User: The target is an FeS cluster biogenesis domain-containing protein from Paenibacillaceae, and the binder is an antibody Fv.

Target sequence: MKLVIEPDAARWYKQELGLVEGDQLRVFVRLGGCGSVQPGLSLGIMKDESRSPGLREVAEGLVFFMEEDQLWYLDGKELHLIYDALEQEAVLEVRG

Starting design: VH: QITLKESGPTLVKPTQTLTLTCTFSGFSLDSPGSGASWIRQPPGKALEWLASIYSNDFKRYNPSLKSRLTVTKDTSKNQVVLTMTNMDPVDTATYYCARLRNGVFKYWGQGTLVTVSS VL: DIQMTQSPSSLSTSVGDRVTITCRASQDITFFVAWYQQKPGKAPKLLIYDATILKSGVASRFSGSGSGTDFTFTISSLQPEDVATYFCQQSWSAPFTFGQGTKLEIK

Computed backbone of the complex, before any changes:
Amino acid sequence: MKLVIEPDAARWYKQELGLVEGDQLRVFVRLGGCGSVQPGLSLGIMKDESRSPGLREVAEGLVFFMEEDQLWYLDGKELHLIYDALEQEAVLEVRG
Amino acid sequence: QITLKESGPTLVKPTQTLTLTCTFSGFSLDSPGSGASWIRQPPGKALEWLASIYSNDFKRYNPSLKSRLTVTKDTSKNQVVLTMTNMDPVDTATYYCARLRNGVFKYWGQGTLVTVSS
Amino acid sequence: DIQMTQSPSSLSTSVGDRVTITCRASQDITFFVAWYQQKPGKAPKLLIYDATILKSGVASRFSGSGSGTDFTFTISSLQPEDVATYFCQQSWSAPFTFGQGTKLEIK
């Protein structure tokens, strides 16, 4: 179970959200979203500070993390943040 | 160059079943993170989300209409199909298919007006 | 269901003016709101998602802000081609729901 951040996706978030070196991005489970891993749930990403991170990855000076109590959503799989050139945006994908 | 196009009947009678097909290009529903949705808009009124289907075949339906709706996909044809039973004149609307990502409808078809009348 | 209440229902203003449209969610949706433009006879077009992120190819005069329950859509300098109806949509959870729309006209 692993968090993988593409540099281009991290740069996209840094630019779009006006982030600076050391800023943290929370990956979190939300209810009722458009989820593809667990029925009725999905993932979101937001600027926030970690409390008890279970997964953590640094890319382009940003800290991406998922809290330990939310790792069940991944079901042992990898979470990738990739830059989608067709959509011209970053996207979260679970791979596995 | 992502496109979606709705096809199906433009006139149905009350009680009939509506079947609409969305044909898309420029992306695959088998791609991770891909989804498709059906949304309708009665003339002069707000948009109403109907159903969504994802690459893993997970489906979501508007609870107010769930008993009347079925959404399926045929990935070999790049198609998504909506079936809506027991049509009524209040169901007259433009029906759109749209590409769904993270709860957001990023690309839309032109829409097809479906009129329900006797 | 999360209700999205949009204000105003219609707005008439001049080319070059700043336009502000608001949307209120019936519960906290953090920042999961999208804004769409719909011209007569056309499908909606996504402008902004996640409250502040401009979709690729959308003009920079469009912007969004807000969090929690209160969200704002802004056109910094109205252009003639911006005549349309604008909708907010909560992207927090299904059933996905839309505001009733704001019809924008140029006087």

What is the site like?

Reply: It includes a glycine-rich loop around C34, a strand carrying F28 and R30, a helical patch at W12, and an acidic stretch from D84 to E89. All structures and outcomes here come from computation, with no experimental check. Antibody residues are marked HC or LC for the heavy or light chain and numbered sequentially along each; unmarked residues are the target's.

User: What does HC R60L do?

Reply: It is predicted to be harmful. HC R60, in CDR-H2, only grazes G33 and G40, and the leucine candidate has no reliable pose. Such faint contacts hardly explain the loss. The starting design stays.

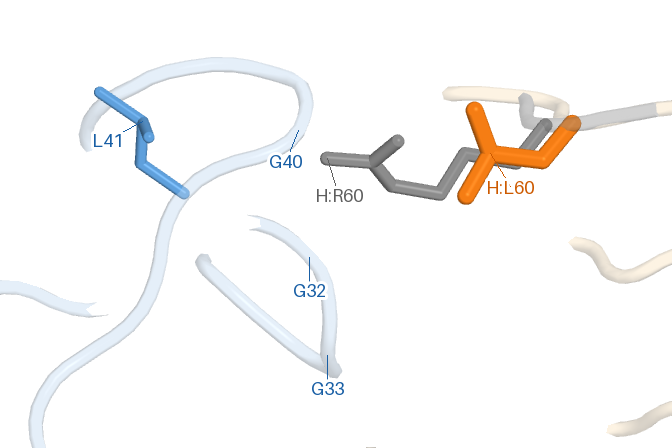
HC R60L beside target G32, G33, G40 and L41, with the old side chain gray, the new one orange and target residues blue. The close-ups each come from a single predicted structure, whose polar contacts are dashed; some don't hold up in repeat predictions, and the text doesn't count them.

User: And LC I53H?

Reply: This is also predicted to be harmful. The CDR-L2 isoleucine rests against W12 and L17, whereas with histidine the complex cannot be placed confidently. A polar ring probably suits that greasy patch poorly.

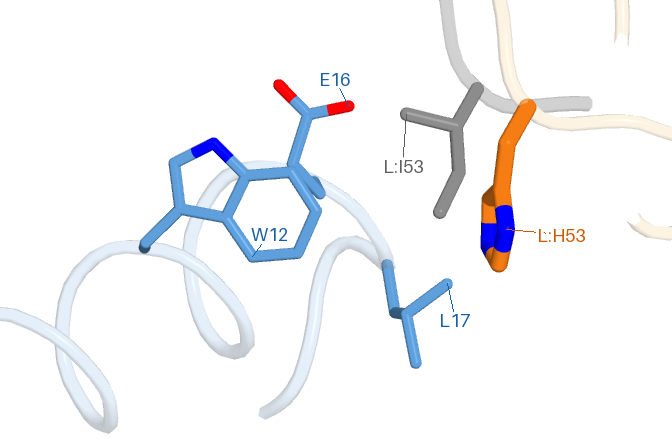
LC I53H with target W12, E16 and L17.

User: How does LC T30L fare?

Reply: It is predicted to be very helpful, and this candidate becomes the best design so far. Leucine makes this CDR-L1 position more hydrophobic, but neither residue touches the target consistently in this comparison, so the contacts leave the gain unexplained.

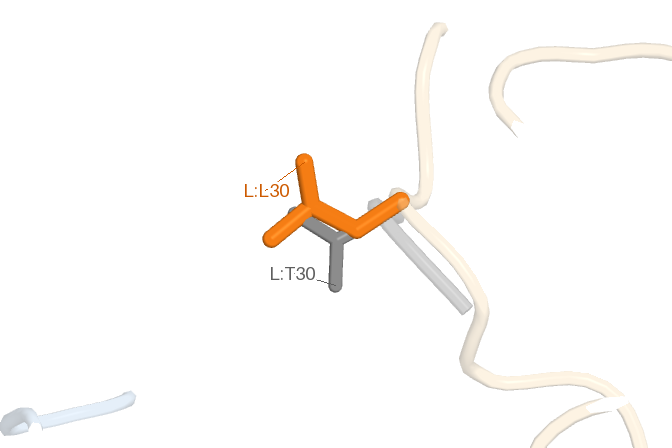
LC T30L, with no target residue near enough to draw.

User: What about HC R99Y with LC F31D/S91Y?

Reply: Together they are predicted to be very harmful. Beforehand, HC R99 in CDR-H3 forms a salt bridge with E87, LC F31 in CDR-L1 leans on M46, and the backbone of LC S91 in CDR-L3 hydrogen-bonds to R30. Afterwards the pose is uncertain. Lost charge pairing, lost packing or added bulk could each contribute.

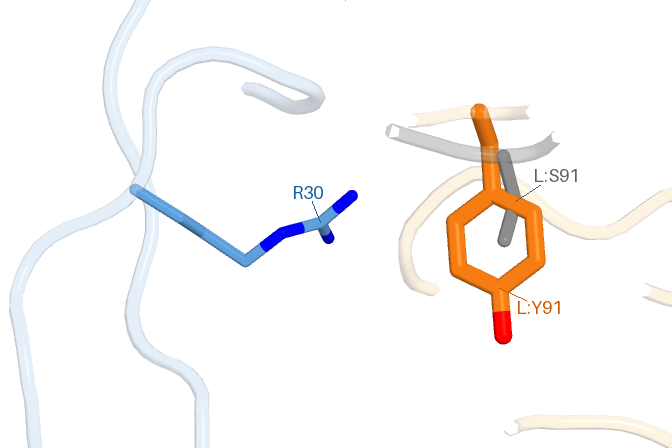
LC S91Y near target R30, with the candidate laid onto the earlier design's pose.

User: What happens with LC I53V?

Reply: The substitution is predicted to be harmful. In the best design so far, isoleucine covers W12, E16 and L17; valine keeps W12 and E16 but loses L17. Taken with the histidine result, this suggests the patch needs both hydrophobicity and reach.

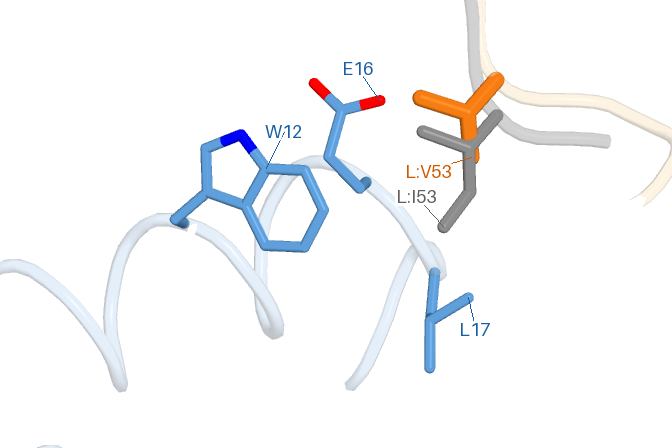
LC I53V beside target W12, E16 and L17.

User: And HC K106Y?

Reply: That is predicted to be very harmful. This CDR-H3 lysine makes salt bridges with E87 and E89, and the tyrosine candidate yields no trustworthy pose. The likely cost is removing a positive charge that faces the acidic stretch.

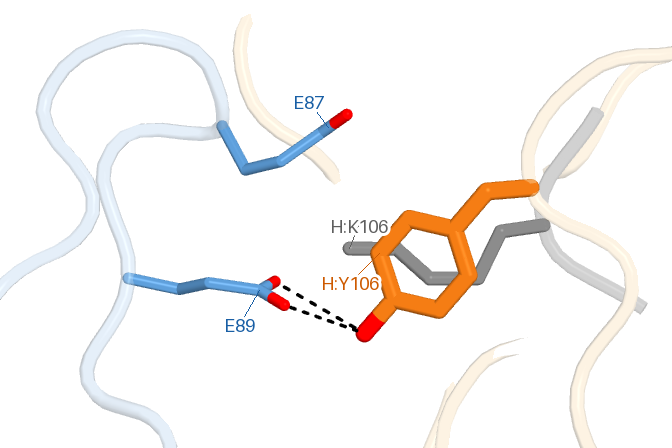
HC K106Y with target E87 and E89.

User: What does LC F96Y change?

Reply: It is predicted to be harmless, but without benefit, so it is not adopted. Phenylalanine in CDR-L3 just brushes G32, while tyrosine hydrogen-bonds to the G33 backbone. The new bond may only repay the cost of taking a hydroxyl out of water.

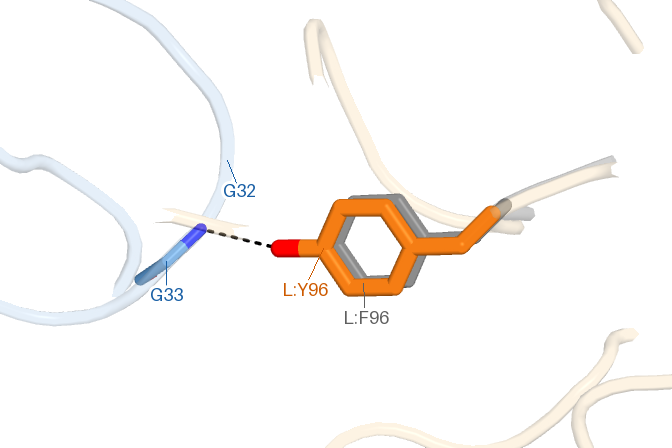
LC F96Y beside target G32 and G33.

User: How about HC L100E?

Reply: Predicted to be helpful, it joins LC T30L in the best design so far. The CDR-H3 leucine has no stable target contact; glutamate lightly touches G32 and G33, and framework residue HC I2 gains packing against E87. The benefit may be indirect, as glutamate's own contacts explain little.

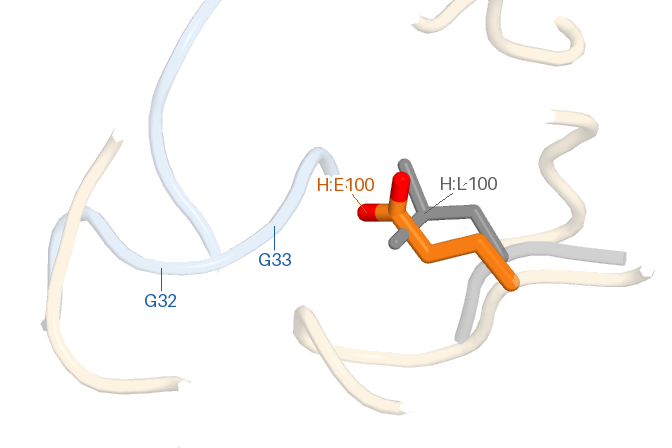
HC L100E near target G32 and G33.

User: What does HC R60L do in this background?

Reply: Again it is predicted to be harmful. Arginine now hydrogen-bonds to the backbones of L31, G33 and G40 and lies against G40, whereas leucine merely skims G33. HC F58 loses its packing with C34, and LC W92 loses a backbone bond to G32 while gaining packing with R30. The loop's exposed carbonyls seem to favor arginine's hydrogen-bond donors.

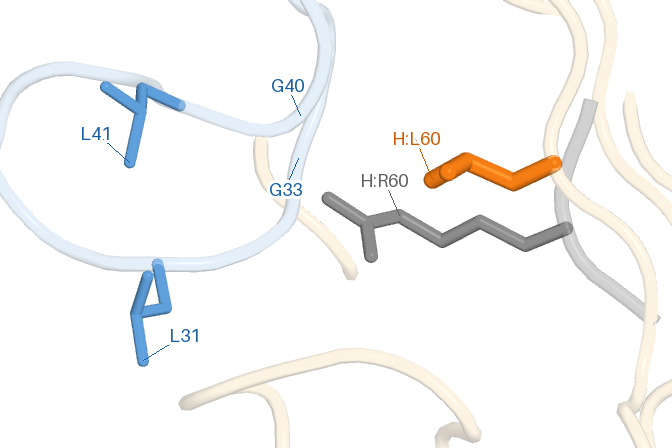
HC R60L with target L31, G33, G40 and L41.

User: And LC S93V?

Reply: This one is predicted to be helpful and is carried forward. The CDR-L3 serine's faint contact with G32 gives way to valine's faint contact with L31, and LC W92 gains packing against R30. Branched valine may steady the neighboring tryptophan.

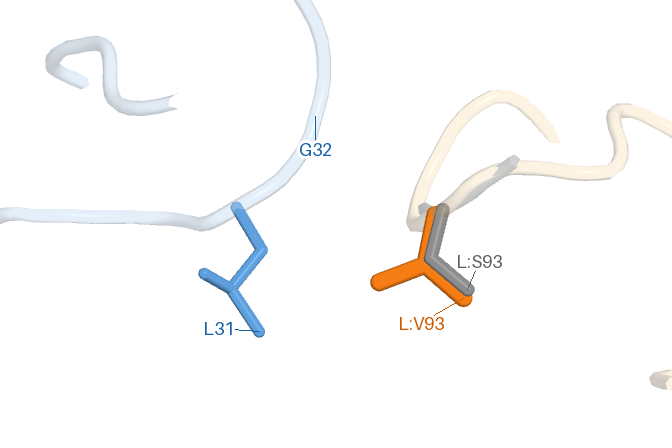
LC S93V beside target L31 and G32.

User: What comes of HC G33S/F58D/K106R?

Reply: The set is predicted to be harmless, with no net gain, and is not kept. In CDR-H1, HC G33 grazes C34, while serine bonds to the backbones of G35 and L92. HC F58 lies against C34, P39 and G40; aspartate keeps only the C34 packing and bonds to the G40 backbone. HC K106R retains the E89 salt bridge but drops E87, and HC N56 gains a bond to the S36 backbone. Gains and losses may cancel.

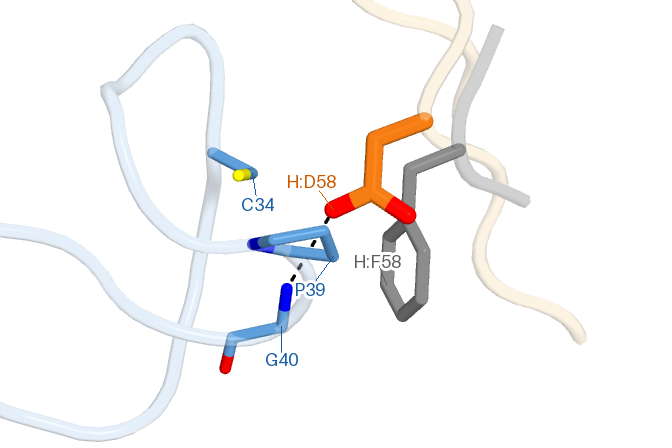
HC F58D with target C34, P39 and G40.

User: And HC Y54F/E100D/N102D?

Reply: These are predicted to be neutral overall, so the best design so far stands. HC Y54F in CDR-H2 preserves ring packing against G33 and C34. In CDR-H3, HC E100D gives up a light touch on G33, while HC N102D adds C34 to marginal contacts with R30, G33 and S42. HC I2 loses its packing with E87. The similar side-chain shapes may account for the tolerance.

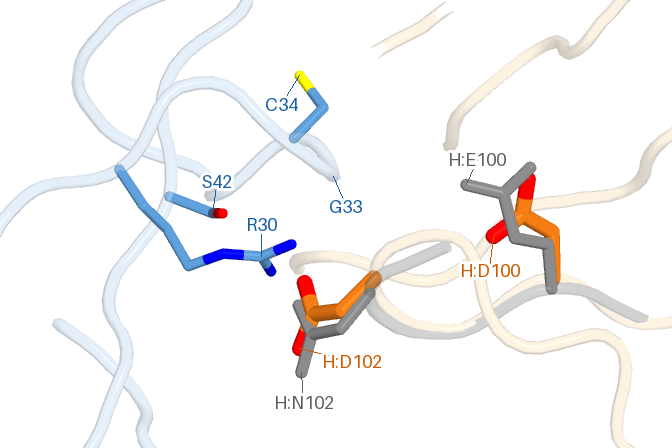
HC E100D/N102D near target R30, G33, C34 and S42.

User: What about LC V93L?

Reply: Leucine is predicted to be harmless but no better, so valine remains. It packs against L31, which valine scarcely reaches, but LC W92 loses its backbone bond with G32, possibly an even trade.

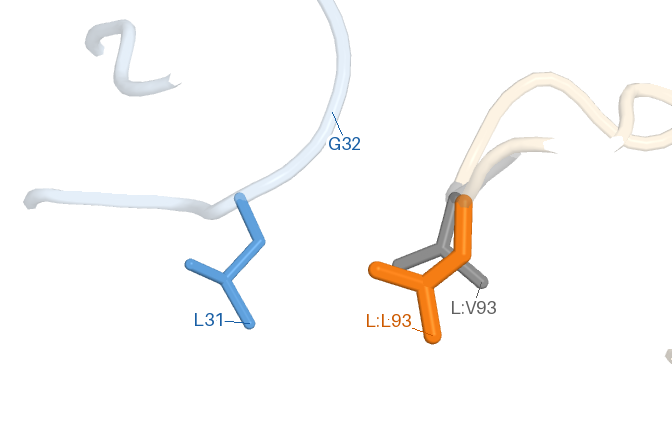
LC V93L beside target L31 and G32.

User: How does HC P32H with LC F31H/F96Y do?

Reply: The combination is predicted to be helpful and becomes the best design so far. In CDR-H1, HC P32 rests on E93; histidine spreads across S36, E93 and V94 and hydrogen-bonds to S36. LC F31H keeps the M46 packing and adds a bond to the I45 backbone. LC F96Y turns a slight touch on G33 into a bond to its backbone. HC R99 also gains packing with E87, and LC W92 with F28. Rings that both pack and bond may suit these spots, but no single substitution can take the credit, and LC F96Y alone is neutral in an earlier background.

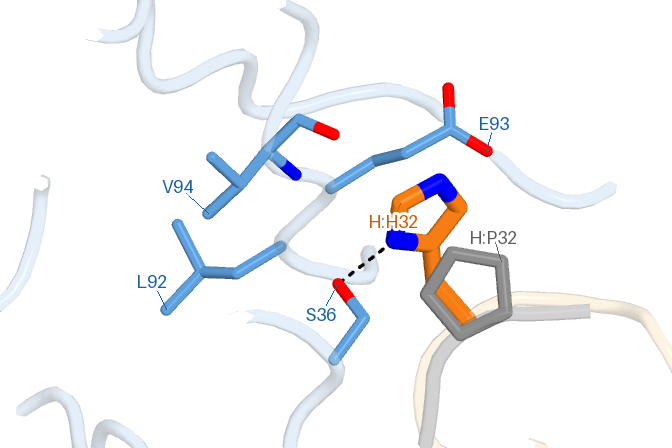
HC P32H with target S36, L92, E93 and V94.

User: And HC Y107W?

Reply: It is predicted to be neutral and is left out. The CDR-H3 tyrosine sits against E87; tryptophan hydrogen-bonds to it instead, while HC K106 loses its salt bridge there. The neighbors may compete for the same carboxylate.

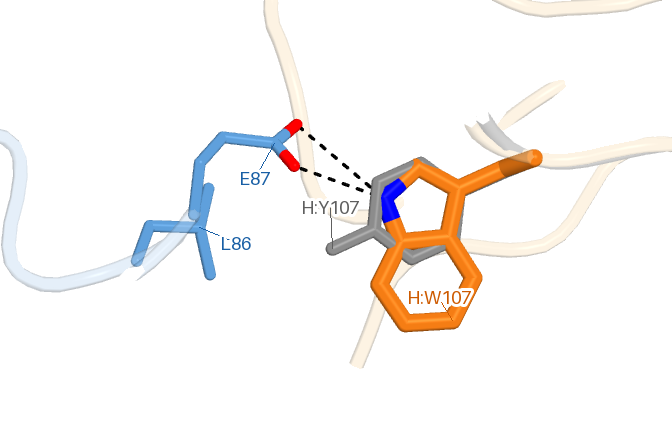
HC Y107W beside target L86 and E87.

User: What does LC S91M do?

Reply: Methionine is predicted to be harmless, though no advance, so serine stays. Both bond to R30 through their backbone, which may explain the tolerance, although HC R99 loses its packing with E87. That need not extend to tyrosine, which appears here only in a very harmful combination.

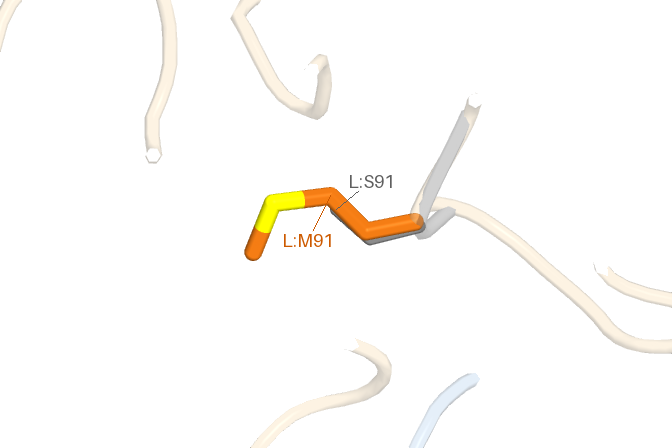
LC S91M, with no target residue close enough to show.

User: How about LC Y96R?

Reply: It is predicted to be harmful. Tyrosine bonds to the G33 backbone; arginine bonds to the G32 backbone instead but brings its positive charge close to R30, and HC Y54 loses its packing with G33. Charge repulsion is a plausible cause.

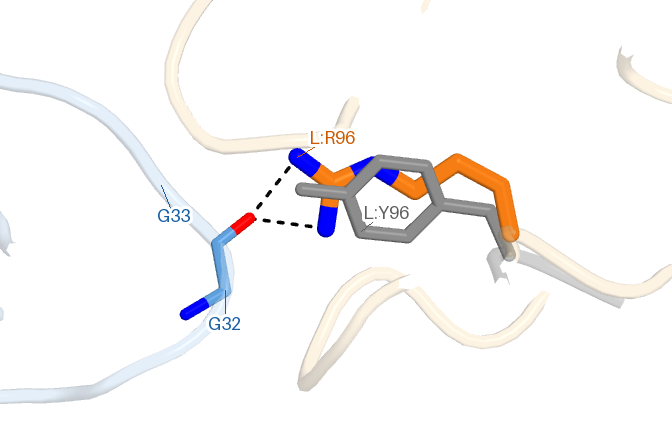
LC Y96R near target G32 and G33.

User: Which design is best overall?

Reply: The one carrying HC P32H/L100E and LC T30L/F31H/S93V/F96Y. It is predicted to be far better than the start, with a confidently modelled interface.

Its sequence: VH: QITLKESGPTLVKPTQTLTLTCTFSGFSLDSHGSGASWIRQPPGKALEWLASIYSNDFKRYNPSLKSRLTVTKDTSKNQVVLTMTNMDPVDTATYYCARERNGVFKYWGQGTLVTVSS VL: DIQMTQSPSSLSTSVGDRVTITCRASQDILHFVAWYQQKPGKAPKLLIYDATILKSGVASRFSGSGSGTDFTFTISSLQPEDVATYFCQQSWVAPYTFGQGTKLEIK

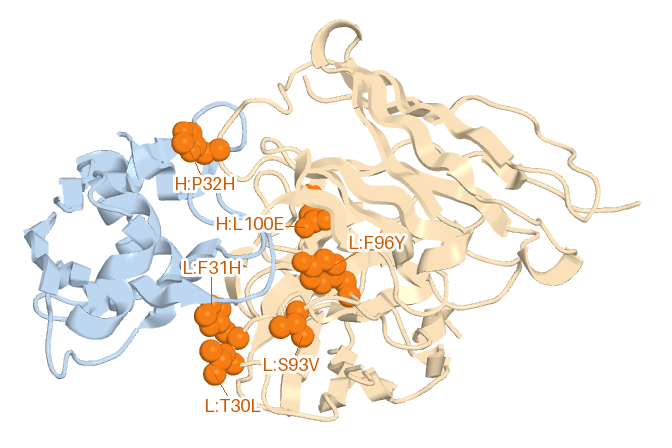
The whole final complex, with the target pale blue, the binder pale orange and side chains that differ from the start as orange spheres.

User: What does this target want from a binder?

Reply: The predictions favor positive side chains opposite the acidic stretch: HC R99 pairs with E87, HC R101 with D84, E87 and E89, and HC K106 with E87 and E89. At the glycine-rich loop, they favor donors that reach the backbone, especially HC R60, alongside HC N56 and LC Y96. HC Y54 and HC F58 add ring packing there, though both can change within neutral combinations.

Hydrophobic side chains suit the rest. LC I53 and LC Y49 cover W12, while LC F32 and LC W92 lie against F28 and R30. LC L30 also meets F28 in the final model, a possible clue to its large benefit. HC E100 and LC V93 are favored despite little direct contact, and histidines at HC 32 and LC 31 are favored as a group with LC Y96.

The predictions argue against leucine at HC 60, an uncharged ring at HC 106, a shorter or polar side chain at LC 53, and a positive charge at LC 96, close to the target's R30.